Designing an antibody against the rice protein Os08g0218700

The surface this antibody Fv covers on the uncharacterized rice protein Os08g0218700/LOC_Os08g12160 combines helices with a glycine-rich loop, and mixes aromatic and charged side chains.

Target sequence: AKEEKPVVVLPPAAAPGEAPSADAAAFVRSCCDTALQADRDGSSFCYYHLLPYAAFFEGNQVKVAEVAATILSTNLWVYVDQLRKVQGGAGKGDPNLNACVDDFSVAAGENITREALQSLGRLAAAGNGKRSKEDLENAQKWIKGVEKPYNGGIGKASGCEIGYLFTYSDDLPAQKTLGYTFDTASSLINHIKL

Starting antibody: VH: EVQLVQSGAEVKKPGASVKVSCKASGYTFTSYYIHWVRQAPGQGLEWIGWINPSGGSTYYNEKFQGRATLTADTSTSTAYLELSSLRSEDTAVYYCARHRYGFYWYFDLWGQGTLVTVSS VL: DIVMTQSPDSLAVSLGERATINCKSSQSVLYSEYNKNWLAWYQQKPGQPPKLLIYWASTRESGVPDRFSGSGSGTDFTLTISSLQAEDVAVYYCQQYYSYPTFGQGTKVEIK

A model of the two together, with the target as the first chain:
């Protein structure tokens, strides 16, 4: 099959210096606080990184989750690119790094990412009470797939030991945001009402 | 309920080895690294390293490389620190600790500590 | 390694008065893209393990009283106890997790 990149892109962000309406900002705050209520810093990350898109959401919690998932997808692609650069340079011949490149490349896989984002798009379009359980399960399946290489303590299904990646941390800046982008997307998806 | 419970105090002679246990309960043992930290009397905290209980991968602070061995037994949900060739400077309280999430290595759960005394 | 240096090594503060503890890292622990500092504070009372007080430099852990606050950014951080109470007698440690964990040497807080 022909390899394709995910077709879903971020909506336009607010221009620099352009503030969202108070209602749009409050909606983003509410979605983030609800989804991440036990993690004040995670909620703050959620708010400030989603706020530029506030005009797009129009009171639709699923659009918030869709944008968060797109940001996660972008973060994963950037991270895989960084891992491959280290693999070709400072990390050449490192079997753990090789396994990590493989595992995160699967997590960033074009087909599963496209399917998840399309499912979120359908959930957003359907409205409350009309949303497909199968579409939500597809998005949740994708999040579980991303979790496998990300969380080094979760029942290891891969050869990647993320704890060894700290050796390359100066060359892997996307690693610093990956946990936040994952937690934001996962929490928002898991709070979607059907 | 969620807790790390460590083995009791040990007294050892220089040159001996000690093995400290850390039993986890109330959470999925294989989902988190176990970190080890020590504290000499009247002194600060010193990070020793981590073990991934799933598969047994380890990392050591360079100071402890070659003397510390971290292991885990998933059937009993227990992590172990073994420290060999003990010296009087190894007299310390040894703690196990769990991090919260993936790359966010601040420690929200600690064992009660195990005093290891090295004296002749 | 990122070296964490605390000051002072000890301080004595009257009950109800403000205690201020400083922590300096040898390199920035700020990830500027999302404006978060990878720094934690711990309280250790005599005979007890460390207890997490603050993470991300300024976020209080659940159950930690409001009199504890963290501030600072980049390389310079402060833990403040706004009104010292008897149960606050402890040693306080900062810790970075921007890379492999390292701790400050500790600051002992006593009642004057």
């Amino acid at each position: 099959a022909k390899e394709e990149k995910p077709v879903v892109v971020l909506p336009p962000a607010a221009a620099p210096g352009e503030a969202p309406s108070a209602d749009a900002a409050a909606f983003v705050r509410s979605c983030c606080d609800t989804a991440l209520q036990a993690d004040r810093d995670g909620s703050s990350f959620c708010y400030y990184h989603l706020l530029p898109y506030a005009a797009f959401f129009e009171g639709n919690q699923v659009k918030v989750a869709e944008v968060a998932a797109t940001i996660l997808s972008t973060n994963l692609w950037v991270y895989v690119d960084q891992l491959r650069k280290v693999q070709g340079g400072a990390g050449k011949g490192d079997p753990n790094l090789n396994a990590c490149v493989d595992d995160f490349s699967v997590a960033a896989g074009e087909n599963i990412t496209r399917e998840a984002l399309q499912s979120l798009g359908r959930l957003a379009a359907a409205g409350n009470g009309k949303r497909s359980k199968e579409d939500l399960e597809n998005a949740q399946k994708w999040i579980k797939g991303v979790e496998k290489p990300y969380n080094g303590g979760i029942g290891k299904a891969s050869g990647c030991e993320i704890g060894y990646l700290f050796t390359y941390s100066d060359d892997l800046p996307a690693q610093k945001t990956l946990g936040y982008t994952f937690d934001t997307a996962s929490s928002l998806i898991n709070h979607i009402k059907l | 309920e969620v807790q790390l419970v460590q083995s009791g105090a040990e007294v050892k002679k220089p040159g001996a080895s000690v093995k400290v246990s850390c039993k986890a309960s109330g959470y999925t043992f294989t989902s988190y690294y176990i970190h080890w930290v020590r504290q000499a009397p009247g002194q600060g905290l010193e990070w020793i390293g981590w073990i991934n209980p799933s598969g047994g991968s380890t990392y050591y602070n360079e100071k402890f490389q070659g003397r510390a061995t971290l292991t885990a037994d998933t059937s009993t949900s227990t992590a172990y620190l073994e420290l060999s060739s003990l010296r009087s400077e190894d007299t310390a309280v040894y703690y196990c600790a769990r991090h919260r999430y993936g790359f966010y290595w601040y420690f929200d759960l600690w064992g009660q500590g195990t005093l290891v005394t090295v004296s002749s | 390694d990122i070296v964490m240096t605390q000051s002072p090594d000890s301080l004595a503060v009257s009950l109800g008065e403000r205690a201020t503890i400083n922590c300096k890292s040898s390199q920035s622990v700020l990830y500027s893209e999302y404006n978060k500092n990878w720094l934690a504070w711990y309280q250790q009372k005599p005979g007890q393990p460390p207890k997490l007080l603050i993470y991300w430099a300024s976020t209080r852990e659940s159950g930690v009283p409001d009199r504890f606050s963290g501030s600072g950014s980049g390389t310079d951080f402060t833990l403040t106890i706004s009104s010292l109470q008897a149960e606050d007698v402890a040693v306080y440690y900062c810790q970075q997790y921007y890379s492999y964990p390292t701790f400050g040497q500790g600051t002992k807080v006593e009642i004057k």

All structures and binding outcomes here are computed, not measured. Numbering runs sequentially along each chain. Antibody residues are marked heavy or light, and unmarked residues belong to the target. Each mutant is built on and compared with the reference, the best design so far.

What follows from light p.Trp38Tyr in CDR-L1 and light p.Ser99Lys in CDR-L3?

Result: The mutant is expected to be a slightly stronger binder and becomes the reference. Light Tyr38 rests against Lys176, as tryptophan does, and adds a hydrogen bond to its backbone. Light Lys99 replaces a glancing contact at Phe166 with a salt bridge to Asp170. Either gain could be responsible.

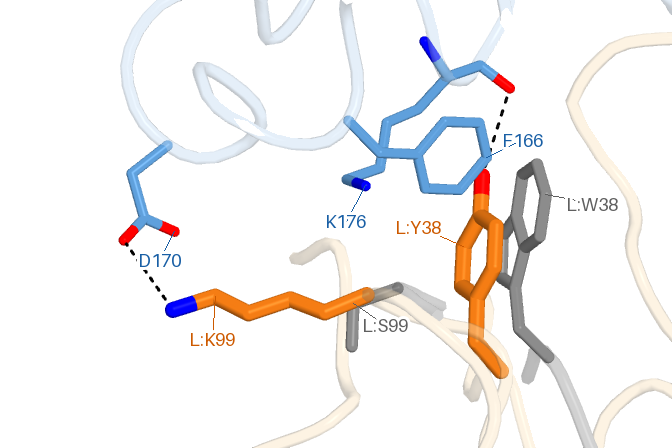
Light p.Trp38Tyr and p.Ser99Lys, with old side chains gray, new ones orange, and target Phe166, Asp170 and Lys176 blue. These views use one predicted model apiece and draw its polar contacts as dashes; the discussion ignores those that don't recur across predictions.

How do heavy p.Ser54Asn and p.Tyr59Asp in CDR-H2 fare alongside heavy p.Phe103Leu and p.Tyr104Glu in CDR-H3?

Result: They are predicted to destabilize the complex and are dropped. Heavy Asn54 preserves the serine's contacts, but heavy Asp59 scarcely reaches Tyr164, heavy Leu103 loses Tyr150 and Ile162, and heavy Glu104 gives up backbone hydrogen bonds to Lys176, Gly179 and Tyr180. Removing broad aromatic surfaces is the likely cost.

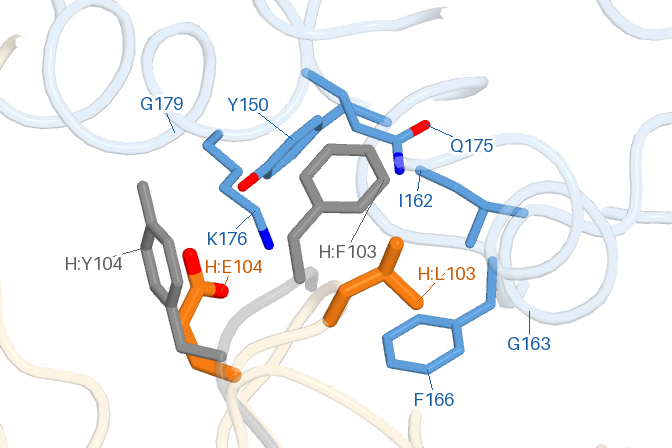
Heavy p.Phe103Leu and p.Tyr104Glu with target Tyr150, Ile162, Phe166 and Gly179.

What happens with heavy p.Gly102His in CDR-H3 and light p.Lys99Ser?

Result: Predicted binding is about the same, so the reference stands. Where glycine only grazes the target, heavy His102 nestles among Tyr150, Asn151, Ile154 and Ile162 and hydrogen-bonds to Asn151. Losing the light Lys99 bridge to Asp170 may offset this.

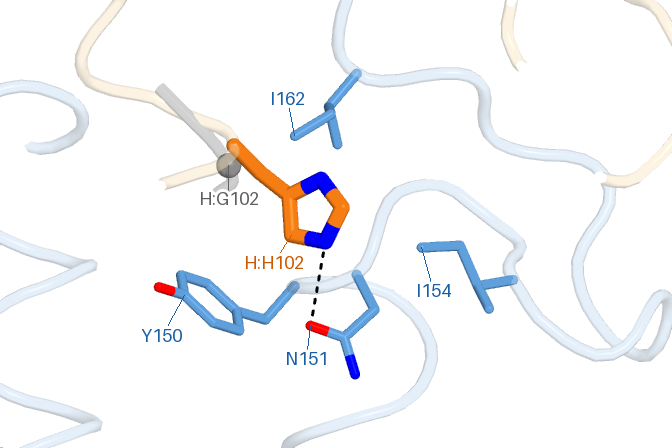
Heavy p.Gly102His with target Tyr150, Asn151, Ile154 and Ile162.

What if light p.Lys99Ser accompanies heavy p.Arg100Thr and p.Tyr101Arg in CDR-H3?

Result: The complex is predicted to be about as stable, and nothing is kept. Heavy position 101 trades its Asp183 contact for a salt bridge to Glu147 and a hydrogen bond to Asn151, while the Asp170 bridge disappears. Heavy position 100 has no lasting contact either way. Gains and losses seem to balance.

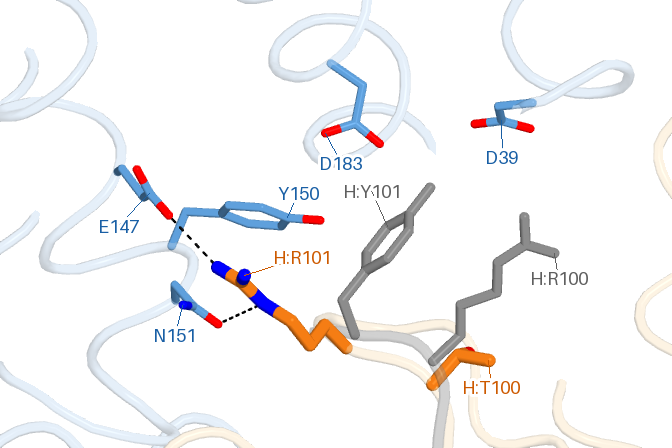
Heavy p.Tyr101Arg and p.Arg100Thr with target Glu147, Asn151 and Asp183.

How does binding respond to heavy p.Tyr33Val in CDR-H1, heavy p.Phe103Leu and p.Tyr104Ile, and light p.Tyr31Phe in CDR-L1?

Result: A far weaker binder is expected, and the reference stays. Heavy Val33 lets go of Glu161 and Gly163, and heavy Leu103 of Tyr150. Heavy Ile104 and light Phe31, lacking hydroxyls, lose their hydrogen bonds to the target backbone. The antibody also shifts, and light Lys36 loses its Asp41 salt bridge. No single substitution can be blamed.

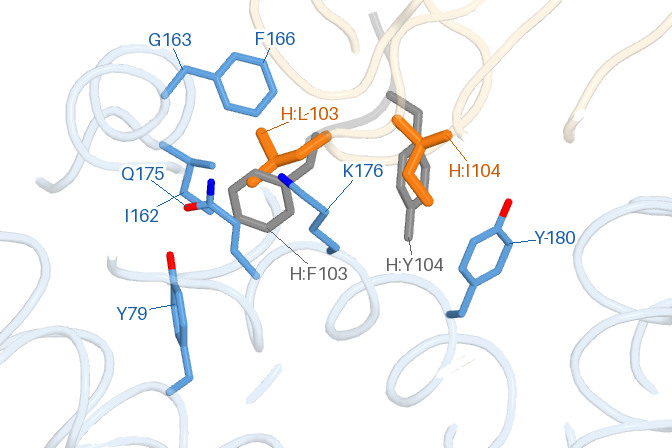
Heavy p.Phe103Leu and p.Tyr104Ile with target Ile162, Phe166, Gln175 and Tyr180.

What comes of heavy p.Arg100Ser, p.Gly102His and p.Leu109Ser in CDR-H3, with light p.Gln27Lys in CDR-L1 and light p.Lys99Ser?

Result: This set is predicted to stabilize the complex, giving a new reference. Heavy His102 now hydrogen-bonds to Tyr150, Asp183 and the Gly179 backbone. Unlike glutamine, light Lys27 reaches Asp170, taking over the salt bridge, while heavy positions 100 and 109 remain without stable contacts. Adding histidine while preserving the bridge may explain the gain.

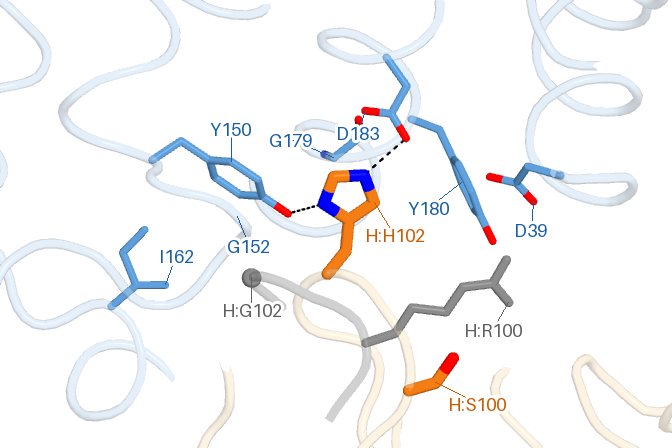
Heavy p.Gly102His and p.Arg100Ser with target Tyr150, Gly179 and Asp183.

What is the effect of heavy p.Tyr101Thr with light p.Glu33Tyr in CDR-L1?

Result: The mutant is expected to be a weaker binder and is set aside. The shorter heavy Thr101 loses the hydrogen bond and packing at Asp183, and neighboring heavy His102 loses Gly179. Light position 33 gives up only a faint touch on His49, so the heavy substitution is the likelier cause.

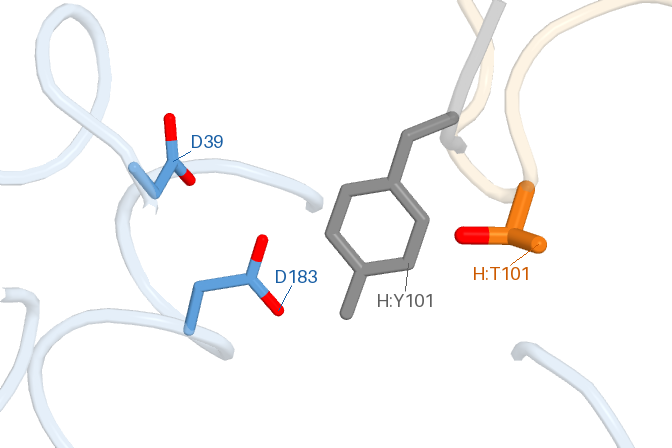
Heavy p.Tyr101Thr with target Asp39 and Asp183.

What does heavy p.Ser100Pro do alone?

Result: Proline is predicted to destabilize the complex, so serine stays. Neither residue steadily touches the target, yet heavy His102 loses its hydrogen bonds to Gly179 and Asp183. Proline's constrained backbone may reshape CDR-H3, an indirect effect that the contacts cannot confirm.

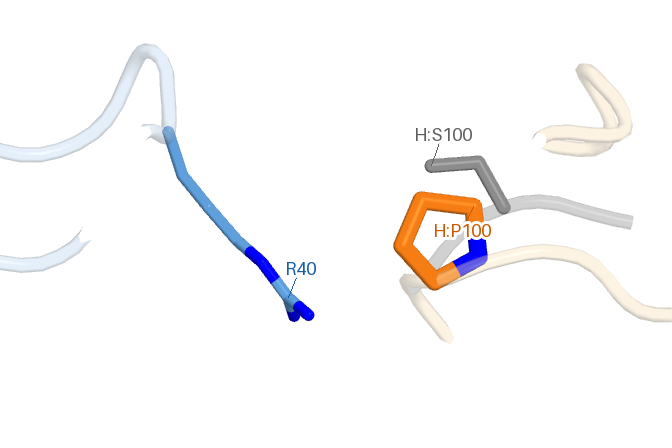
Heavy p.Ser100Pro with target Arg40.

How do heavy p.Ser31Asp in CDR-H1, p.Ser57Asn in CDR-H2 and p.Tyr101His perform together?

Result: Little change in binding is expected, and the reference holds. Heavy Asp31 gains a salt bridge to Lys156, and heavy Asn57 matches serine at Glu161 and Tyr164. Heavy His101 hydrogen-bonds to Tyr150 as well as Asp183, but heavy His102 loses Asp183 and Gly179, suggesting that the histidines compete for one site.

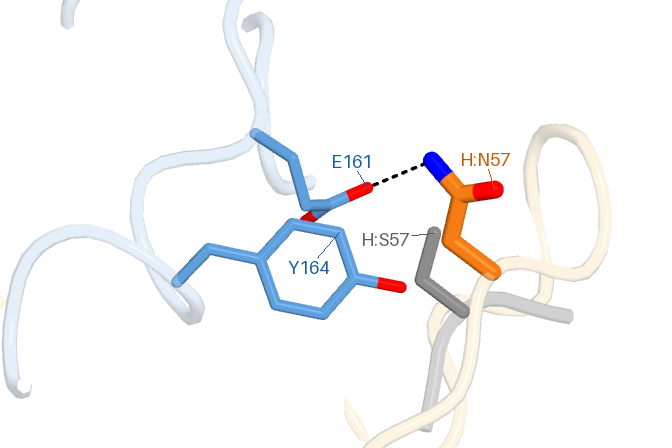
Heavy p.Ser57Asn with target Glu161 and Tyr164.

What about heavy p.Gly55Ser in CDR-H2, heavy p.Ser57Asn and p.Tyr101His, and light p.Tyr34Trp in CDR-L1?

Result: They are predicted to stabilize the complex slightly, and this mutant becomes the reference. Heavy Ser55 adds a hydrogen bond to Glu161. The larger light Trp34 keeps Phe45, His49 and Thr177 and also reaches Tyr180. Heavy Asn57 and His101 behave much as in the preceding mutant, so the serine or tryptophan may supply the edge.

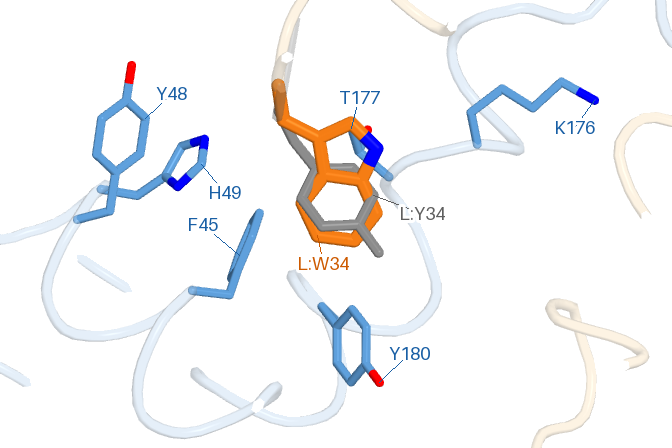
Light p.Tyr34Trp with target Phe45, His49, Thr177 and Tyr180.

Where do heavy p.Ser54Asn, heavy p.His102Leu and light p.Trp34Tyr lead?

Result: A weaker binder is expected, so none is retained. Heavy Asn54 gains a backbone hydrogen bond at Gly153, but light Tyr34 loses Tyr180. Heavy position 102 moves from Asn151 onto Tyr150 and Ile162, and heavy His101 loses its Tyr150 hydrogen bond. Nonpolar leucine may disturb this polar arrangement.

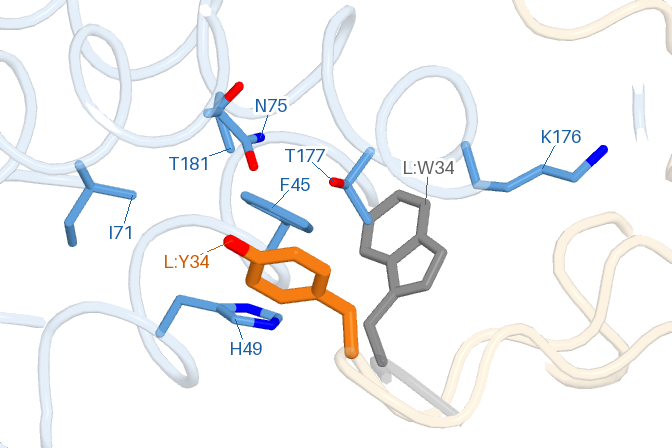
Light p.Trp34Tyr with target Phe45, His49 and Thr177.

What if heavy p.Ser54Asn and light p.Trp34Tyr come with heavy p.His101Tyr?

Result: Predicted stability is roughly unchanged, and the reference remains. Light Tyr34 exchanges Tyr180 for Tyr48, heavy Asn54 only skims the loop, heavy Tyr101 holds Asp183, and heavy His102 regains Gly179 and Asp183. Since the shared substitutions are tolerated here, heavy Leu102 is the main suspect in the preceding mutant.

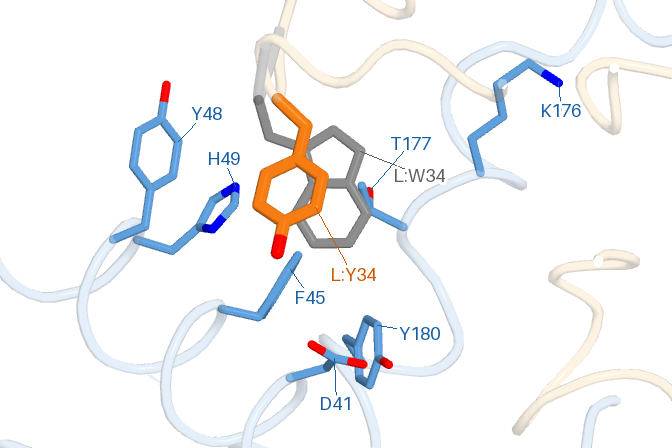
Light p.Trp34Tyr with target Phe45, Tyr48, His49 and Tyr180.

How do light p.Trp34Thr and p.Lys36Asn, both in CDR-L1, affect the complex?

Result: The pair is predicted to destabilize it and is discarded. Small light Thr34 loses His49 and Tyr180, and neutral light Asn36 swaps the Asp41 salt bridge for contact with Tyr180. The light Lys27 bridge to Asp170 also goes. Reduced packing and lost charge pairing may both contribute.

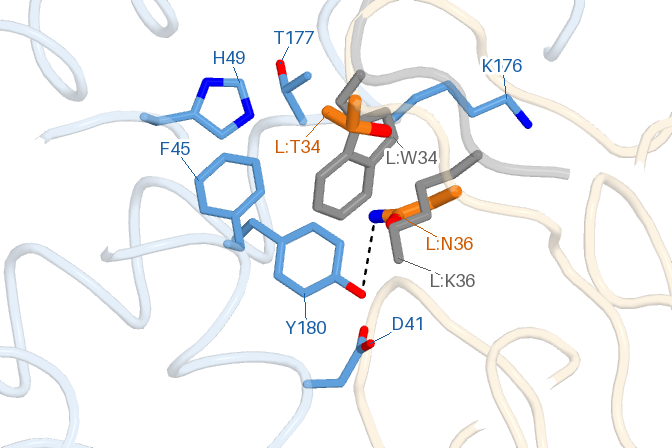
Light p.Trp34Thr and p.Lys36Asn with target Asp41, Phe45, His49 and Tyr180.

What happens with heavy p.Ser54Val and, in CDR-L2, light p.Thr59Arg?

Result: The mutant is expected to bind about as well and is not adopted. Both positions go from marginal to close contact: heavy Val54 lies against Ile154 and Gly155, and light Arg59 pairs with Asp41 and hydrogen-bonds to Ser44. The contacts do not explain why this brings no gain.

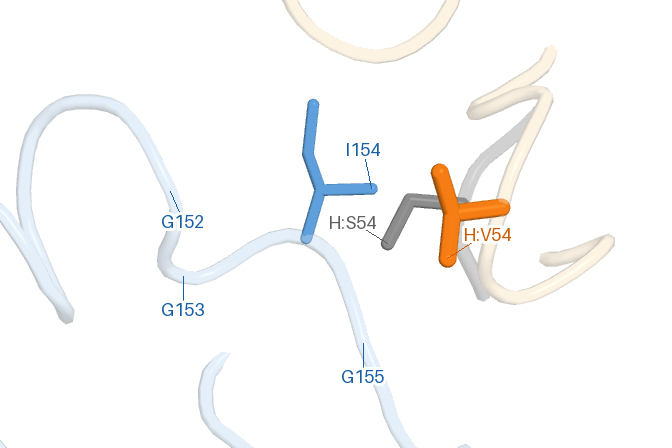
Heavy p.Ser54Val with target Gly152, Gly153, Ile154 and Gly155.

The best design overall is expected to be a far stronger binder than the starting antibody, and its interface is modelled with confidence. It carries heavy p.Gly55Ser, p.Ser57Asn, p.Arg100Ser, p.Tyr101His, p.Gly102His and p.Leu109Ser, plus light p.Gln27Lys, p.Tyr34Trp and p.Trp38Tyr.

Final antibody: VH: EVQLVQSGAEVKKPGASVKVSCKASGYTFTSYYIHWVRQAPGQGLEWIGWINPSSGNTYYNEKFQGRATLTADTSTSTAYLELSSLRSEDTAVYYCARHSHHFYWYFDSWGQGTLVTVSS VL: DIVMTQSPDSLAVSLGERATINCKSSKSVLYSEWNKNYLAWYQQKPGQPPKLLIYWASTRESGVPDRFSGSGSGTDFTLTISSLQAEDVAVYYCQQYYSYPTFGQGTKVEIK

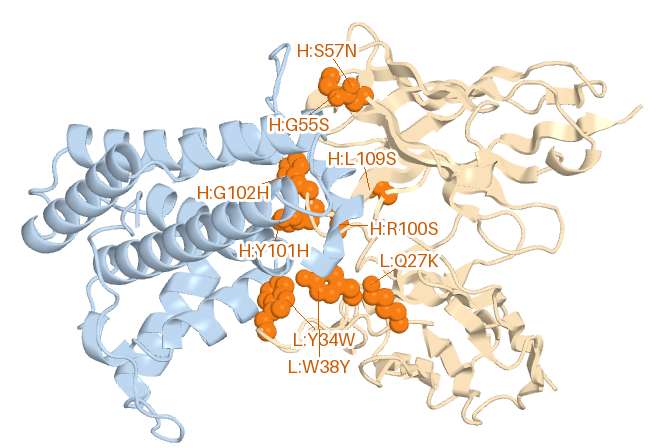
The whole final complex, with the target pale blue, the antibody pale orange, and side chains that differ from the start as orange spheres.

Against this target, the predictions favor aromatic side chains, especially those that both pack and hydrogen-bond: heavy Tyr33 at Glu161 and Gly163, and heavy Tyr104, light Tyr31 and light Tyr38 along the helix from Pro173 to Tyr180. They also favor heavy Phe103 against Tyr150 and Ile162, and tryptophan or tyrosine at light 34 beside Phe45 and His49. The preferred polar partners are histidine or tyrosine at heavy 101 for Asp183, histidine at heavy 102, small CDR-H2 hydrogen-bond donors around Glu161, and light-chain lysines facing Asp41 and Asp170.

The predictions disfavor proline at heavy 100. On the less direct evidence of combined substitutions, they also argue against leucine at heavy 102, removing the charge at light 36, and replacing interface aromatics with smaller or acidic side chains.